# Shaping a minibinder for a LytTR family DNA-binding domain

The surface we are looking at runs along a strand near the start of the target chain, crosses a patch of leucines, and reaches a short helix carrying a tyrosine. It belongs to a LytTR family transcriptional regulator DNA-binding domain-containing protein from Phocaeicola plebeius, and a 93-residue minibinder covers it. Nothing here is measured: every structure and every effect on binding comes from a model.

Here is the target: MGNLRVLHSNHIGYFKYISTKKSWEIALTDGSFVRLKGNLRAKNLCAYNDRFIQIHQSYIINIQYLCMIQNNHCIMYPPFHHIYELCISQKYKRELTAYFYQF

And here is the starting binder: QELEIELEFPVDEDTFYEIEIRISPDGRTITIYVDEISGGERQRYVFLVDFDEDGDEAEAYLLVDDGVDEEILEVIIEVVEVLLELLEEEEEQ

The two are predicted to dock like this:
């Protein structure tokens, strides 16, 4: 018998793909991480909530926490303000530019 | 092949829910679409379930939007718990 944990979208800061594990990992607002061991793909993660935007083949961010874009990196509000790895790849840059200009 | 389950149930004179459950072929991903239909308006909620079977105990994560109604969430939690029990029984075979 297993356990069910409910994860609310406003407590999710970003997703990181862990290639050695072939799975996505969730960074939560409480500083913890959860690894999704199923076959959820970026398409699934982005479809369930329109605030989740893929910026890199390995990163999906919650734009609720997006503070600014600087030097092709997403700089996030606390508690994610010390995360320096959220880089934007060229494949996804066009989509972010369109979204960003809507603000 | 993806497994699909469709359910409908009324809440009141003008409101009913349509629920579609899609289970991935490997049984590790469940997508639940809940359409609330009220007065000709349709509002869709999407829930994702990630089922981990590799450890000593099965664990599941239910990803929910922060705007979902608590009553809807309670129903979805019960549905997910039943689905997980059924999926665990299939894994034992």
């Amino acid at each position: 018998m297993g356990n069910l944990r409910v994860l609310h979208s406003n407590h999710i800061g970003y997703f990181k793909y862990i290639s050695t594990k072939k799975s996505w990992e969730i960074a939560l607002t409480d500083g913890s991480f959860v690894r999704l061991k199923g076959n959820l793909r970026a398409k699934n993660l982005c479809a369930y909530n329109d605030r989740f935007i893929q910026i890199h083949q390995s990163y999906i961010i919650n734009i609720q926490y997006l503070c600014m874009i600087q030097n092709n990196h997403c700089i996030m509000y606390p508690p994610f303000h010390h995360i320096y790895e959220l880089c934007i790849s060229q494949k996804y840059k066009r989509e972010l530019t369109a979204y960003f200009y809507q603000f | 092949q993806e497994l699909e389950i469709e359910l409908e149930f009324p809440v009141d004179e003008d409101t009913f829910y349509e629920i579609e459950i899609r289970i991935s072929p490997d049984g590790r991903t469940i997508t639940i679409y809940v359409d609330e239909i009220s007065g000709g308006e349709r509002q869709r909620y999407v829930f994702l379930v990630d089922f981990d079977e590799d450890g000593d105990e099965a664990e599941a994560y239910l990803l929910v939007d922060d705007g979902v109604d608590e009553e809807i969430l309670e129903v979805i939690i019960e549905v997910v718990e039943v689905l997980l029990e059924l999926l665990e029984e299939e894994e034992e075979q």

The binder's fifth strand pairs with the target's strand through backbone hydrogen bonds, while its fourth strand lies against the target's helix and the loop around K37. Each design edits the best sequence so far, which we call the parent.

## 1. D50N

We begin on the binder's fourth strand, where D50 rests against target L36 and L40 and hydrogen-bonds to the backbone of K37 and G38. The sequence containing D50N is predicted to bind with about unchanged tightness, so we keep the parent.

Asparagine touches L36 and K37 and keeps the bond to K37, but lets go of G38 and L40. Elsewhere, binder L48 loses target L45 and binder L63 gains F15. A neutral group of similar shape seems adequate here.

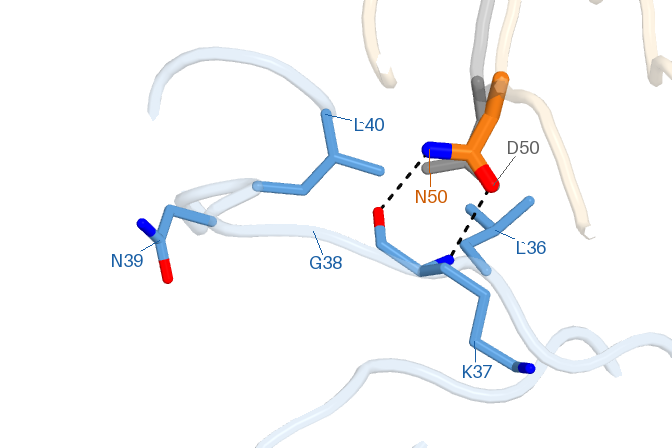
D50N beside target L36, K37, G38 and L40, with the old side chain gray, the new one orange and the target's residues blue. These views use one predicted model apiece and draw its polar contacts as dashes; only those that persist from model to model count as bonds in the text.

## 2. Y61H and L62R

Now the fifth strand. Binder Y61 lies against target R5, L7, V34 and L36, and L62 touches V6 while pairing with the backbone of R5 and L7. With Y61H and L62R, predicted affinity falls sharply, and the parent stays.

The model finds no reliable placement for the binder, so we have no new contacts to read. Putting polar side chains against hydrophobic neighbors may be the cost, though we cannot separate the edits.

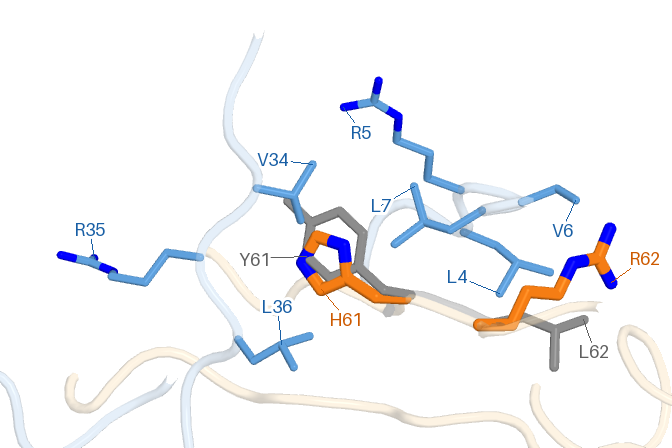
Y61H and L62R with target R5, V6, L7, V34 and L36.

## 3. L48V and L84I

Binder L48, on the fourth strand, nestles against target N44, L45 and Y48, while L84, on the binder's helix, only grazes target L4. Evaluated together, L48V and L84I hurt predicted binding badly, and both are dropped.

Again the binder's position is uncertain. Valine may be too short for its site, or isoleucine, branched near the backbone, may suit the helix less well.

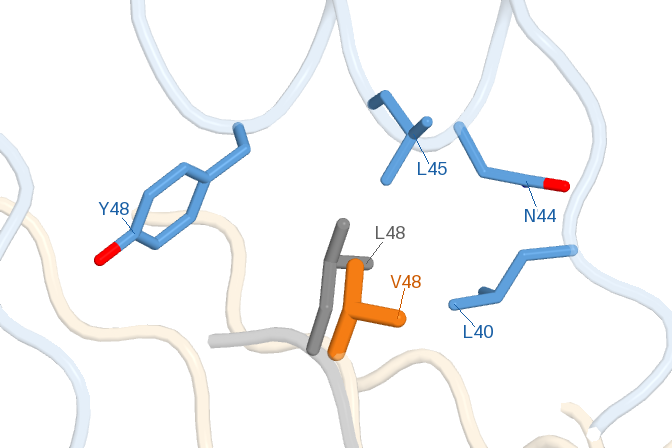
L48V near target L40, N44, L45 and Y48.

## 4. L48M

This design changes only binder L48, the leucine facing target N44, L45 and Y48. Predicted binding after L48M is weaker, so leucine stays.

Methionine reaches L40 and keeps N44 and Y48, but misses L45. A new salt bridge from binder D54 to target R35 does not compensate. Since the L45 contact also disappears harmlessly in design 1, the likelier reason is overall shape: a flexible, unbranched chain may fill this site less snugly.

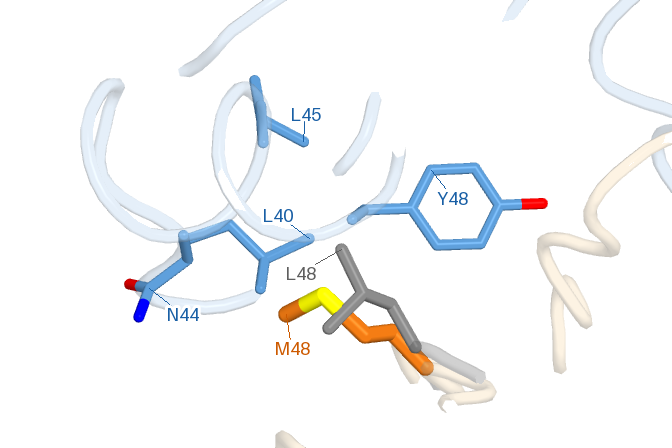
L48M among target L40, N44, L45 and Y48.

## 5. A58T

Binder A58 sits in the loop leading into the fifth strand, where its backbone hydrogen-bonds to that of target N3. The sequence containing A58T is predicted to bind more tightly, and it becomes the parent.

Threonine makes only faint contact with N3, so the contacts do not explain the gain. It does favor extended backbones, and might help prepare this segment for strand pairing.

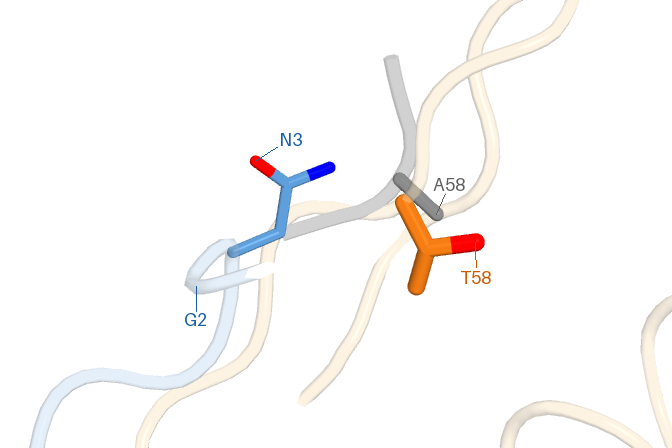
A58T next to target G2 and N3.

## 6. Y61I and D65N

Binder Y61 covers target R5, L7, V34 and L36, and D65, just beyond the fifth strand, hydrogen-bonds to target N49. With Y61I and D65N, modelled affinity rises, and we carry both forward.

Isoleucine gives up R5 but keeps the hydrophobic partners. Asparagine retains the bond to N49, settles against target Y48 and N49, and bonds to the backbone of Y48. Isoleucine suits a strand, and an amide can donate a hydrogen bond where a carboxylate cannot. Either edit, or both, could be responsible.

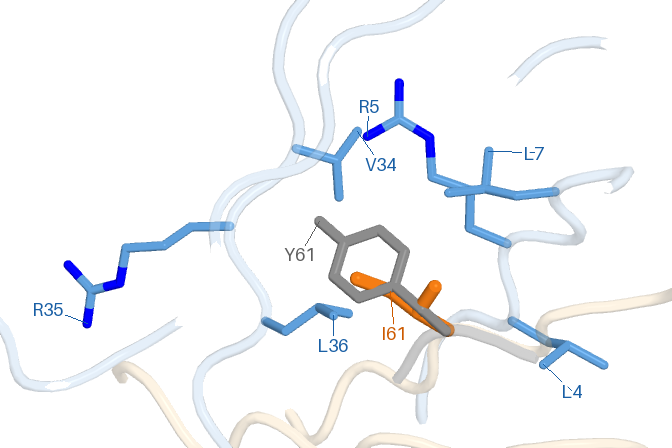
Y61I with target R5, L7, V34 and L36.

## 7. L48V and D66E

In this parent, binder L48 touches target L40, N44, L45 and Y48. Binder D66, in a loop, hydrogen-bonds to target S9, leans on N10 and forms a salt bridge with R51. L48V and D66E together hurt predicted binding, and the parent stands.

Valine reaches only L40 and Y48. Glutamate keeps all of aspartate's partners, although the backbone bond to S9 goes. The thinner packing at position 48 is a plausible cause, but this design does not isolate it.

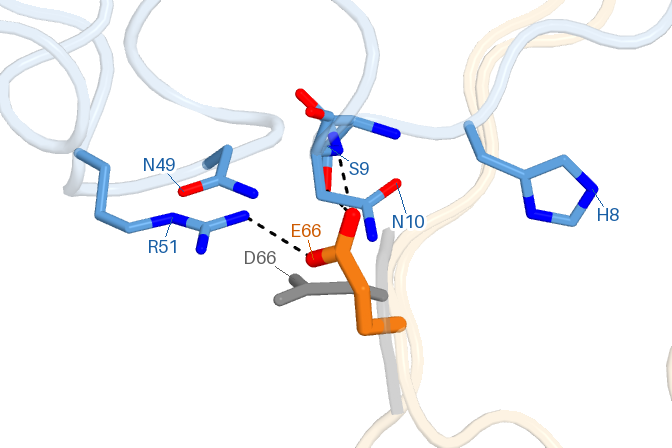
D66E with target S9, N10 and R51.

## 8. L48V and L62A

Here we edit binder L48, against target L40 and the helix, along with L62, which pairs with the target's strand and covers V6. Predicted binding after L48V and L62A is much weaker, and neither edit is kept.

Valine again loses N44 and L45. Alanine preserves the backbone bonds to R5 and L7 but no longer reaches V6. Strand pairing alone appears insufficient when hydrophobic side chains shrink on both strands.

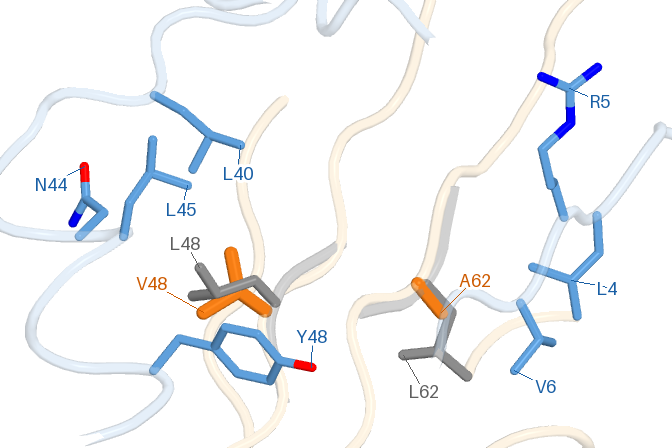
L62A and L48V with target R5, V6, L40, N44, L45 and Y48.

## 9. E57Y and V80G

Binder E57, in a loop, hydrogen-bonds to target N3, and V80, on the binder's helix, rests on target L4. The sequence containing E57Y and V80G is expected to bind far more loosely, so we stay with the parent.

Tyrosine lies against G2 and bonds to the backbone of N3, while glycine has no lasting contact with the target. Binder L48 also loses target Y48. Glycine removes packing and tends to destabilize helices, which makes it a suspect, though tyrosine may contribute.

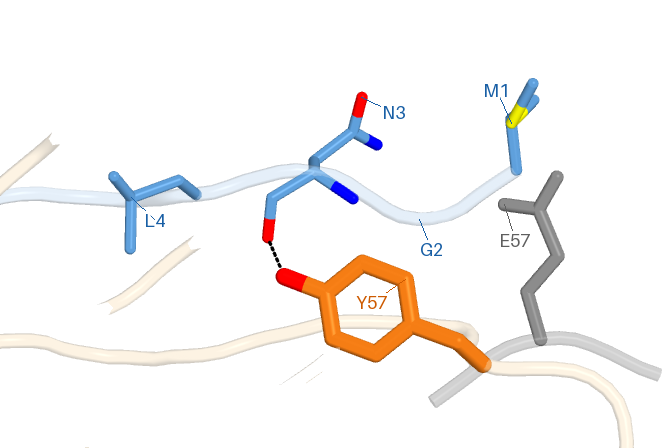
E57Y near target M1, G2, N3 and L4.

## 10. L48Y and D52N

Both positions are on the fourth strand: binder L48 meets target L40, N44, L45 and Y48, and D52 forms a salt bridge with target K37. With L48Y and D52N, computed affinity falls, and we discard the pair.

The binder's new tyrosine touches target L40, N44 and Y48 but not L45, and binder V46 loses target Y48. Asparagine still touches K37, without the salt bridge. The ring may be too bulky, or the lost charge may matter.

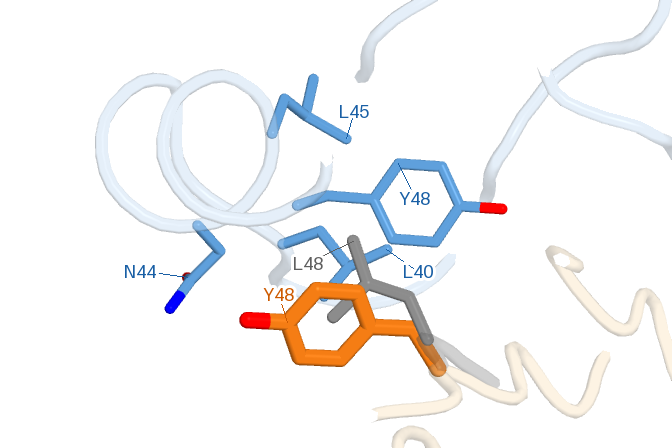
Binder L48Y facing target L40, N44, L45 and Y48.

## 11. D52N and I61L

Binder D52 pairs with the charge of target K37, and I61 sits against target L7, V34 and L36. Evaluated together, D52N and I61L neither help nor hurt predicted binding appreciably, and the parent remains.

The salt bridge disappears, and leucine trades L36 for R5. Unless the edits offset each other, the bridge is dispensable and position 61 accepts either aliphatic shape. That points toward the tyrosine as the trouble in design 10.

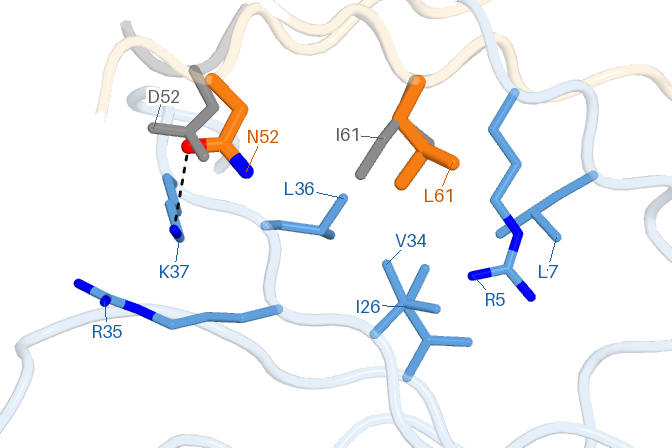
I61L and D52N with target R5, L7, V34, L36 and K37.

## 12. E57P

We return to binder E57 and its hydrogen bond to target N3. Predicted binding after E57P is about the same, and we keep glutamate.

Proline merely brushes target M1, G2 and N3. The hydrogen bond seems to be worth little, perhaps because water competes for it at the rim of the interface.

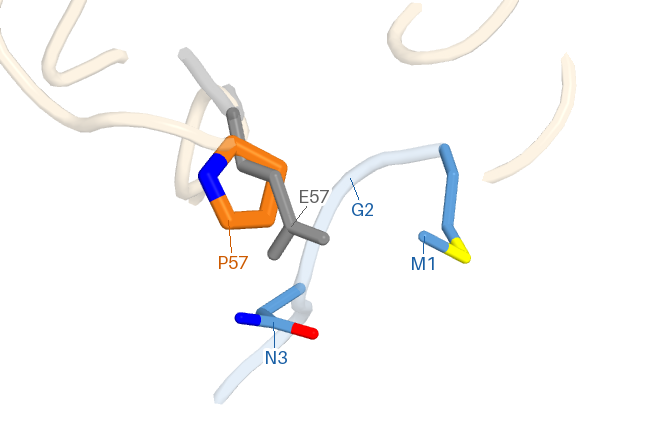
E57P beside target M1, G2 and N3.

## 13. E57I

The same loop glutamate, bonded to target N3, now becomes isoleucine. The sequence containing E57I is predicted to bind more loosely, and it is set aside.

Isoleucine touches target M1, and the binder shifts on the target. Binder R28 and T29 lose their hold on target G38, N39 and L40, while binder T31 and Y33 move onto L40. Proline loses the N3 bond without penalty, so the displacement is the likelier explanation.

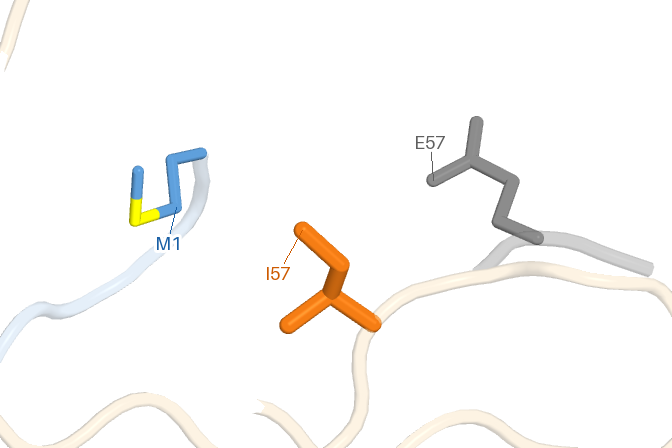
E57I near target M1, with the old binder laid onto the new pose.

## 14. V64S

Binder V64 ends the fifth strand. It touches target V6 and H8, and its backbone bonds to L7, S9 and Y48. With V64S, predicted affinity holds roughly steady, and the parent is retained.

Serine loses V6 but keeps H8 and the backbone bonds. This position probably contributes mainly through its main chain.

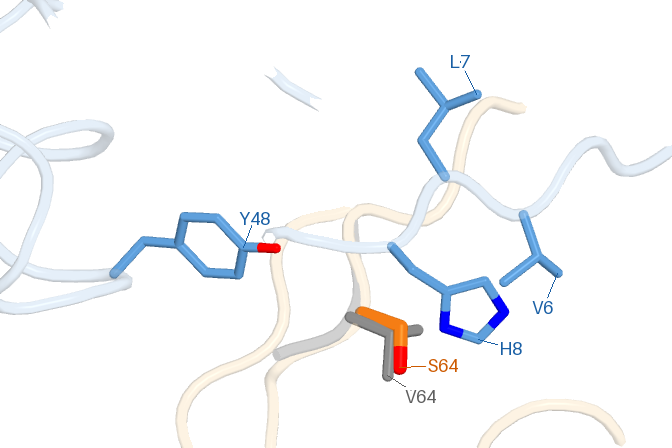
V64S with target V6, L7, H8 and Y48.

## 15. L63M and V64K

Binder L63 lies against target L7 and Y48, and its neighbor V64 against V6 and H8. L63M and V64K together hurt predicted binding severely, and neither goes forward.

Methionine keeps Y48 but exchanges L7 for L36, and lysine preserves valine's contacts. Such modest changes do not explain so large a drop. A poorer methionine fit or a charge beside V6 might contribute.

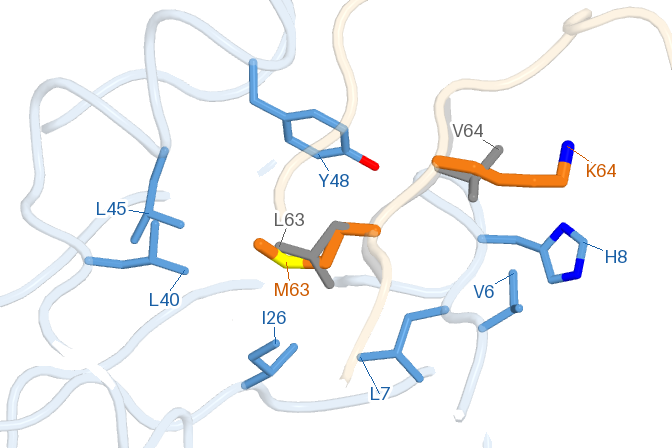
V64K and L63M with target V6, L7, H8 and Y48.

## 16. D66E and L84A

Binder D66 engages target S9, N10 and R51, while L84, on the helix, skims target G2, N3 and L4. Predicted binding after D66E and L84A is stronger, and this design becomes the parent.

Glutamate keeps only N10, giving up the bonds to S9 and the salt bridge. Alanine touches target M1, and binder E57 leaves N3 to settle against M1 and G2. The smaller, helix-friendly alanine may make room for the start of the target chain, but we cannot credit either edit alone.

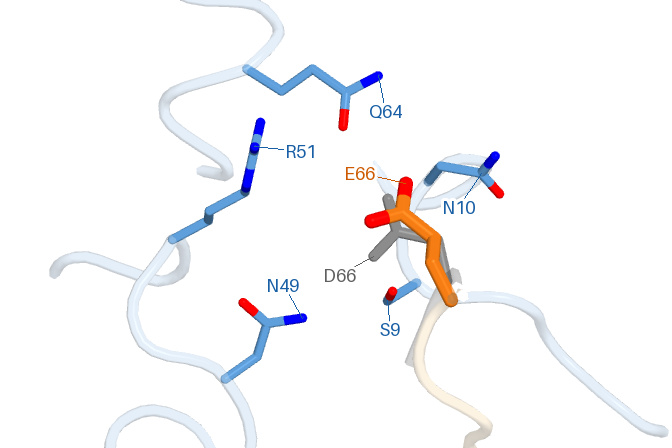
D66E near target S9, N10 and R51.

## 17. T31D and D50N

Binder T31, on the third strand, has no persistent target contact, while D50 touches target L36 and L40 and bonds to the backbone of K37 and G38. The sequence containing T31D and D50N is predicted to bind more loosely, so the parent stays.

The new aspartate makes no stable contact either, and asparagine again loses G38 and L40. Binder T29 also loses target N39. Because D50N alone is neutral in an earlier parent, suspicion falls on T31D, which replaces a good strand former with a poor one. The different parent leaves that uncertain.

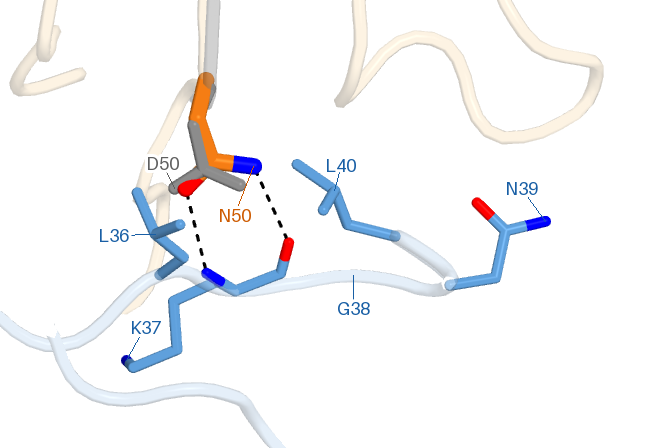
D50N with target L36, K37, G38 and L40.

## What this target wants

The best design overall is design 16, carrying A58T, Y61I, D65N, D66E and L84A. Its interface is modelled with confidence, and it is predicted to bind far better than the starting sequence.

Here is its sequence: QELEIELEFPVDEDTFYEIEIRISPDGRTITIYVDEISGGERQRYVFLVDFDEDGDETEAILLVNEGVDEEILEVIIEVVEVLAELLEEEEEQ

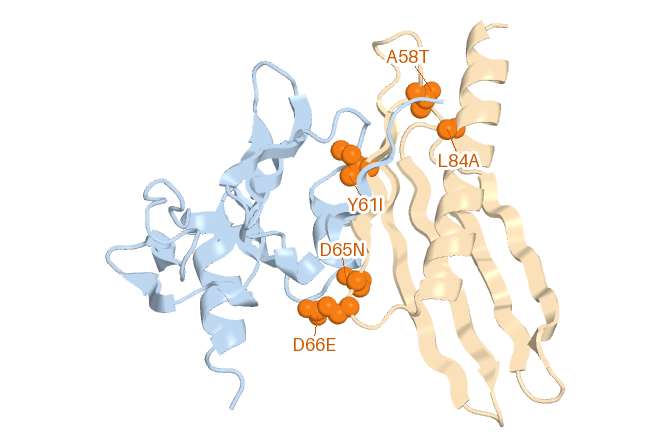
The final complex, with the target pale blue, the binder pale orange and side chains that differ from the start as orange spheres.

The predictions favor a binder that extends the target's sheet, with the backbone of binder positions 60, 62 and 64 paired to target N3, R5, L7 and S9. Around that pairing they favor aliphatic side chains: leucine at 48 against target L40, L45 and Y48, isoleucine or leucine at 61 against L7 and V34, and leucines at 62 and 63. Leucine at 48 has the clearest support, since every design that replaces it fares worse.

At the edges, they favor threonine at 58 and, as members of paired edits, asparagine at 65 to bond with target Y48 and N49, glutamate at 66 and alanine at 84. Position 50 takes a short polar side chain toward the K37 loop, and position 64 tolerates serine. The salt bridges to target K37 and R51 appear optional.

The predictions argue against methionine at 48 and isoleucine at 57. Less certainly, because these edits come in pairs, they disfavor valine or tyrosine at 48, histidine at 61, arginine or alanine at 62, methionine at 63 with lysine at 64, aspartate at 31, and glycine in the helix at 80.